Scientist: How can an antibody grip a largely helical surface where acidic and basic side chains crowd around hydrophobic ones? The target is a winged helix-turn-helix transcriptional regulator from Segatella copri.

Its sequence is: MNHDETCKEIVTPNEQIPIGDNQQEIINFIVNSGKTDLKSISKATGLKVSRTRDYLEMLVDKGLIEVDGEYNKKIFKIKEIPNI

The starting Fv is: VH: QVQLTESGPGLVAPSQSLSITCTVSGFHFPADYFHWVRQPPGKGLEWLVVIDLFEEPTYNSALKSRLSISKDNSKSQVFLKMNSLQTDDTAMYYCARSGGQSYWGQGTTLTVSS VL: DIELTQSPATLSVTPGDSVSLSCRASQSMNNFIHWYQQKSHESPRLLIKYGSEKDSGIPSRFSGSGSGTDFTLSINSVETEDFGMYFCQQRYNGSRTFGGGTKLEIK

Colleague: It must cover nonpolar surface without stranding charges. Every structure and outcome here is computed, not measured. H: and L: mark the binder's heavy and light chains, each numbered sequentially; unprefixed residues are the target's. Each variant is compared with the parent sequence, the best design so far.

Scientist: How does F to M at position H:54 affect recognition?

Colleague: Predicted recognition improves, and this variant becomes the parent sequence. Methionine keeps phenylalanine's contacts with L38, R53, K74 and F76, while neighbouring H:L53 gains packing against L56 and a backbone hydrogen bond to E57. A flexible side chain may let this CDR-H2 loop settle closer.

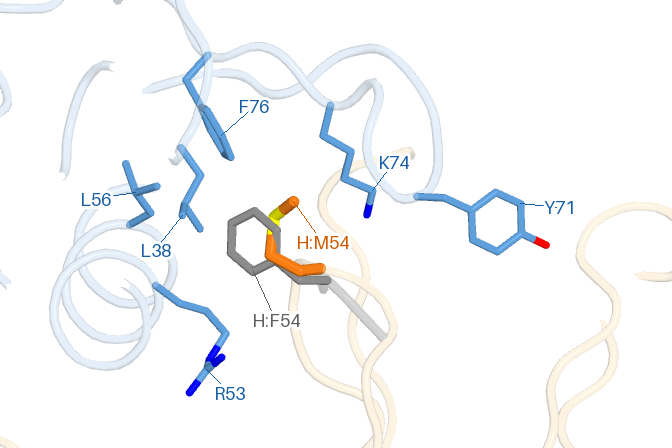
F to M at H:54 near L38, R53, K74 and F76, with the old side chain gray, the new orange and target residues blue. Each close-up shows one of several predicted models, with close polar atoms joined by dashes; the description keeps to bonds found in a majority of the models.

Scientist: True or false: L to V at position H:53 strengthens binding.

Colleague: False; predicted binding is far weaker. Leucine lies against L56, E57, V60 and F76. Valine yields no reliable bound structure, so its contacts cannot explain the loss.

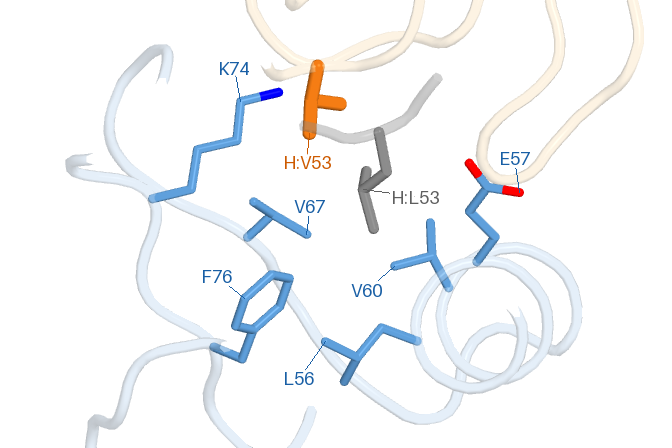
L to V at H:53, overlaid on the parent pose near L56, E57, V60 and F76.

Scientist: What consequence does K to E at position L:49 have?

Colleague: Modelled binding becomes weaker. This framework lysine hydrogen-bonds to the backbone of D61. Glutamate instead puts negative charge beside that aspartate, and they probably repel.

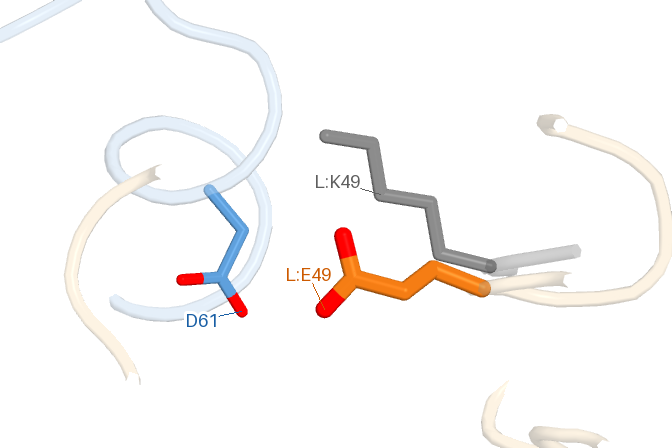
K to E at L:49, beside D61.

Scientist: Could you help me understand the effect of M to Y at position H:54?

Colleague: Predicted recognition suffers badly. Methionine nestles among L38, R53, K74 and F76, whereas tyrosine gives no dependable pose. Since phenylalanine fits, the added hydroxyl may be the problem.

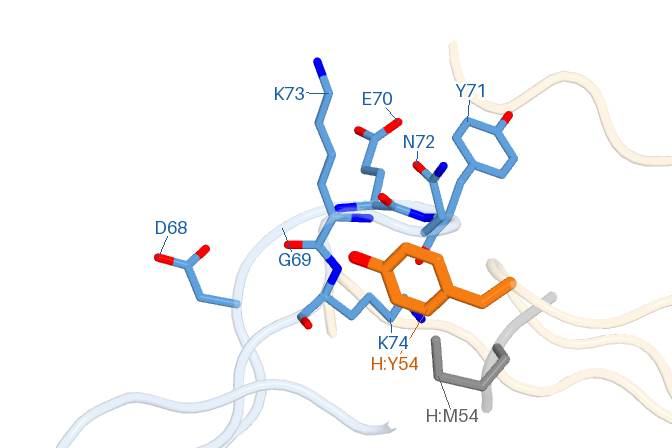
M to Y at H:54, overlaid on the parent pose near Y71 and K74.

Scientist: True or false: S to R at position H:98 tightens binding.

Colleague: False; computed binding weakens. Serine only grazes D61 and arginine forms a salt bridge with it, but H:A31, H:D52 and H:L53 lose packing against V67, R53 and L56, respectively. Accommodating this bulk in CDR-H3 may disturb the other loops.

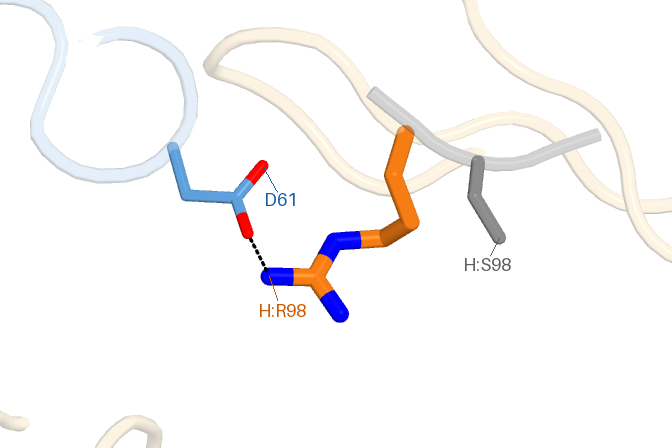
S to R at H:98, beside D61.

Scientist: What does Y to W at position L:92 do?

Colleague: Expected binding is about unchanged. Tryptophan still rests against R51 but lacks tyrosine's hydrogen bond to it. New contacts, including L:N30 bonding to Y55, may compensate.

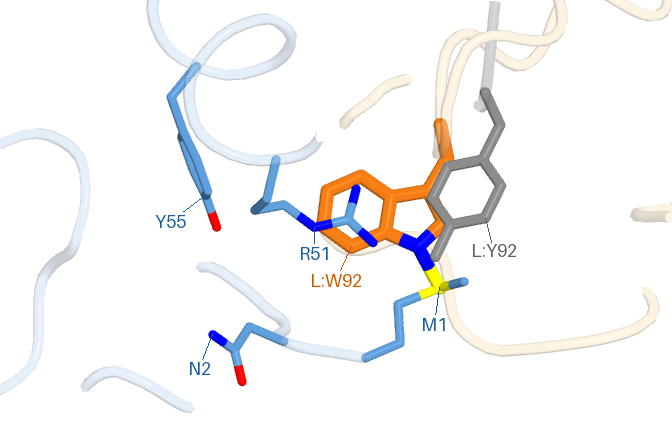
Y to W at L:92, near R51 and Y55.

Scientist: I wonder how S to T at position L:52 affects recognition.

Colleague: It looks essentially the same in the predictions. Serine brushes P18 and threonine makes no consistent contact, suggesting a peripheral position.

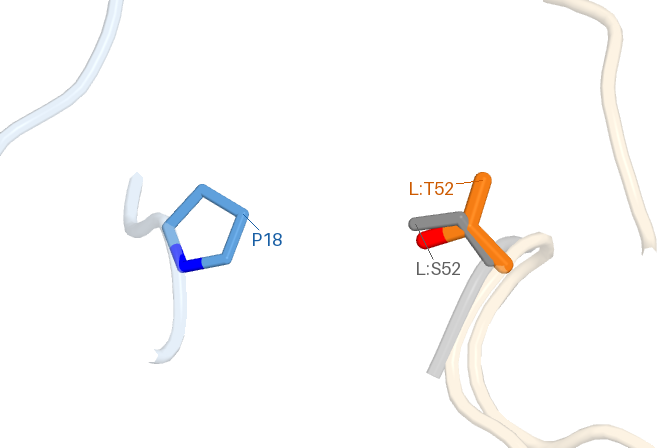
S to T at L:52, near P18.

Scientist: True or false: L to K at position H:53 improves binding.

Colleague: False; modelled binding is much weaker, with no trustworthy pose. Lysine would bring a charge to the largely nonpolar patch of L56, V60 and F76 that leucine covers, which is probably costly.

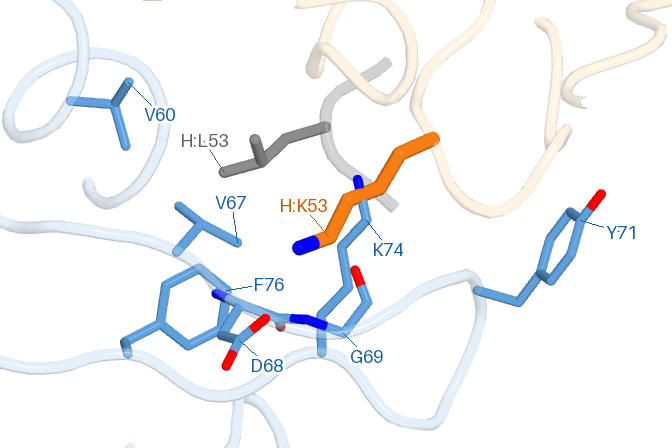
L to K at H:53, overlaid on the parent pose near V60, V67 and F76.

Scientist: What follows from N to E at position L:30?

Colleague: Predicted binding becomes stronger, and the substitution joins the parent sequence. Asparagine in this CDR-L1 position hardly reaches R51 and Y55. Longer, negatively charged glutamate forms a salt bridge with R51, and both hydrogen-bonds to and packs against Y55. L:E53 also pairs with K62, but does so in weaker variants too.

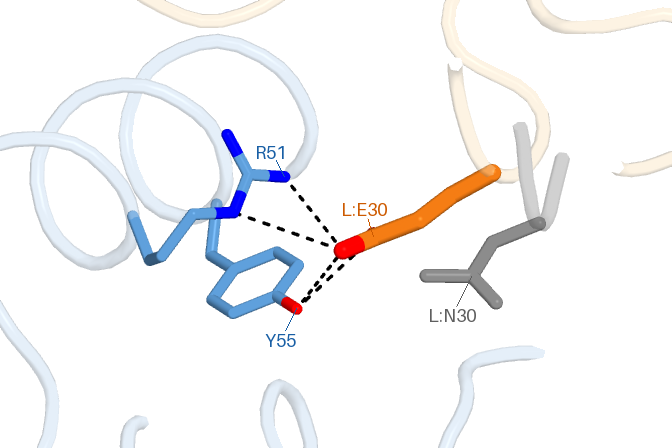
N to E at L:30, beside R51 and Y55.

Scientist: How does recognition respond to G to R at position H:99?

Colleague: Computed recognition improves, so the parent sequence takes this substitution too. Glycine skims D61, and arginine only lightly touches V60, D61 and V67. The benefit may be indirect: H:Y33 and H:L53 gain hydrogen bonds with E57, and L:K49 gains a salt bridge with D61, although L:Y50 loses its hydrogen bond there.

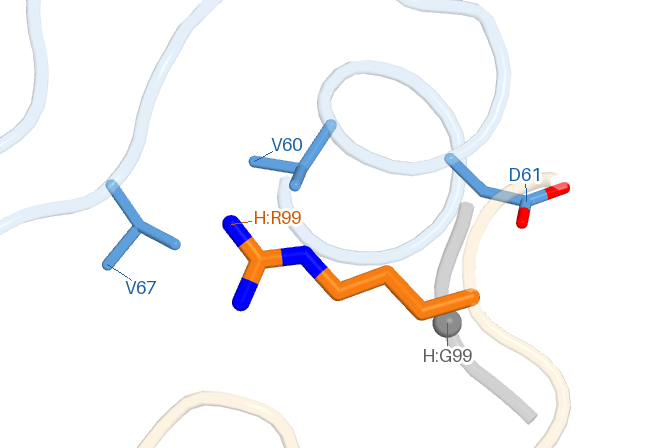
G to R at H:99, near V60, D61 and V67.

Scientist: True or false: on this parent sequence, L to K at position H:53 strengthens binding.

Colleague: False; predicted binding weakens. Leucine's contacts with L56, E57 and F76 disappear, and lysine finds no lasting partner. The pose shifts, with H:D52 pairing with K74 instead of R53, again suggesting this patch disfavors charge.

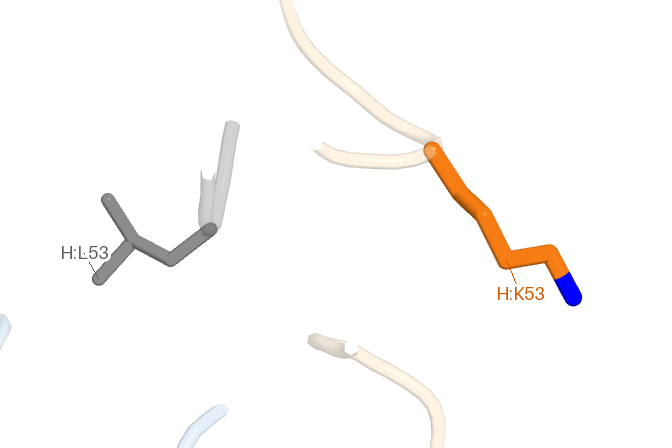
L to K at H:53, with the old binder overlaid on the new pose and no target residue close enough to draw.

Scientist: And what consequence does L to V at position H:53 have now?

Colleague: Almost none in the model. Valine keeps the backbone hydrogen bond to E57 and packing against E57 and F76, exchanging L56 for V60 and V67. Perhaps the substitutions at L:30 and H:99 steady the complex enough to tolerate a shorter side chain.

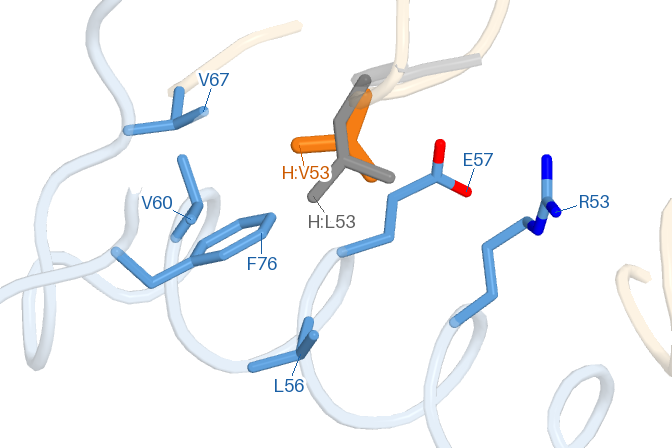
L to V at H:53, among L56, E57, V60, V67 and F76.

Scientist: Could you explain the effect of N to I at position L:31?

Colleague: Predicted recognition stays about level. Isoleucine packs against M58, which asparagine scarcely meets, but this extra nonpolar contact apparently adds little.

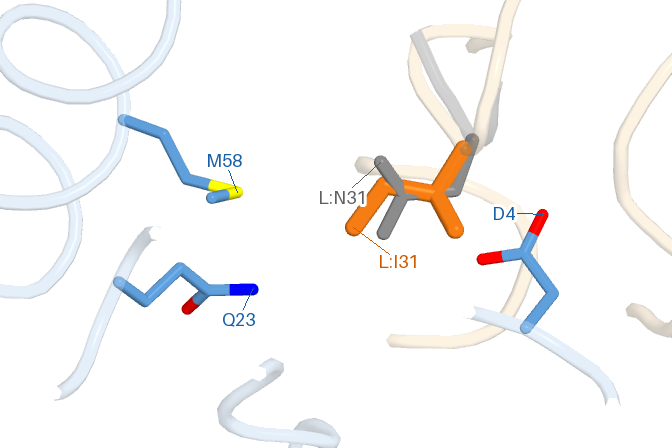
N to I at L:31, near M58.

Scientist: True or false: K to R at position L:49 strengthens binding.

Colleague: False; expected binding is essentially unchanged. Arginine preserves the salt bridge with D61 and adds a hydrogen bond to its backbone. Either positive side chain seems to serve.

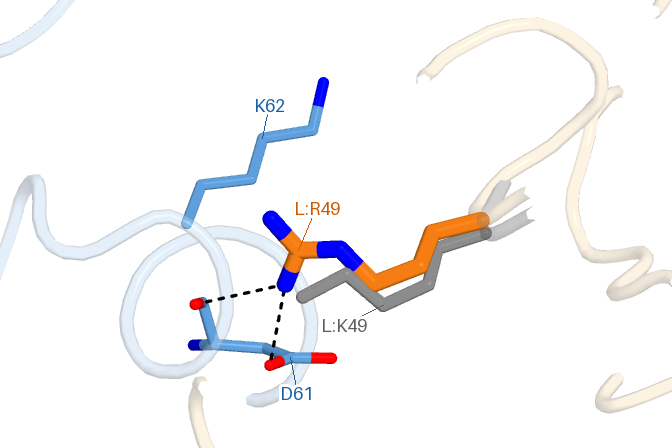
K to R at L:49, near D61 and K62.

Scientist: What does D to L at position H:52 do to binding?

Colleague: Modelled binding becomes weaker. Aspartate forms a salt bridge with R53 while sitting near like-charged E57; leucine makes little contact with either. Losing the bridge seems to outweigh relieving the repulsion.

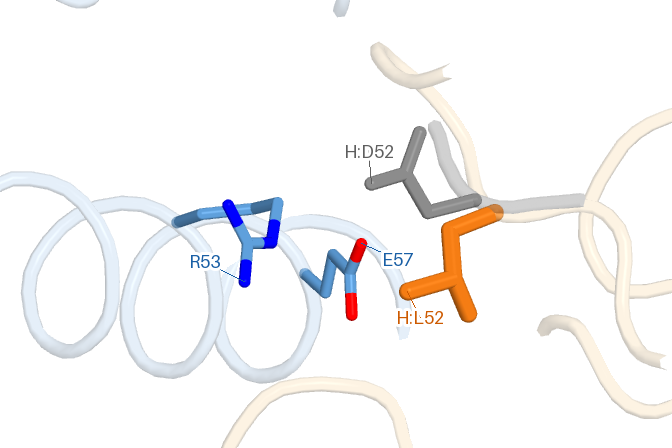
D to L at H:52, near R53 and E57.

Scientist: Which design is best overall?

Colleague: The one with H:M54, L:E30 and H:R99, predicted to bind far better than the start, with a confidently modelled interface.

Its sequence is: VH: QVQLTESGPGLVAPSQSLSITCTVSGFHFPADYFHWVRQPPGKGLEWLVVIDLMEEPTYNSALKSRLSISKDNSKSQVFLKMNSLQTDDTAMYYCARSRGQSYWGQGTTLTVSS VL: DIELTQSPATLSVTPGDSVSLSCRASQSMENFIHWYQQKSHESPRLLIKYGSEKDSGIPSRFSGSGSGTDFTLSINSVETEDFGMYFCQQRYNGSRTFGGGTKLEIK

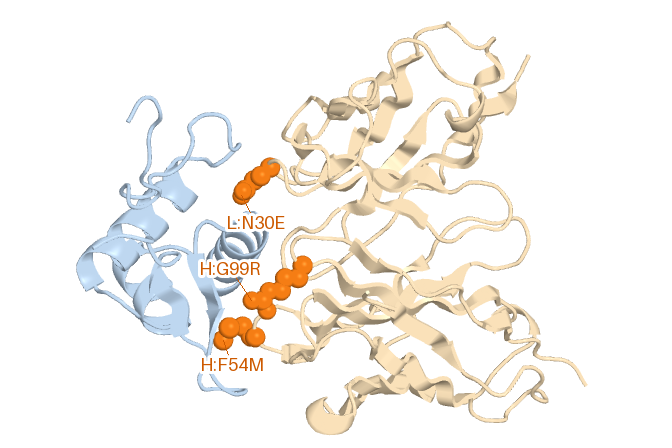
The final complex, with the target pale blue, the binder pale orange and side chains differing from the start as orange spheres.

Scientist: So what does this target want?

Colleague: The predictions favor nonpolar side chains around F76: methionine at H:54 and leucine at H:53, where valine is tolerated only in the later parent sequence. Aromatic H:Y33, L:F32 and L:Y50 cover the helix running through Y55, M58 and V60.

Around these, they favor matched charges: acidic L:30, H:52, H:55 and L:53 facing R51, R53, K74 and K62, respectively, and basic L:49 and L:96 facing D61 and E57. Arginine at H:99 helps, perhaps indirectly.

They disfavor lysine at H:53, tyrosine at H:54, glutamate at L:49 and leucine at H:52. Arginine at H:98 is also best avoided, since its new salt bridge comes with lost packing elsewhere.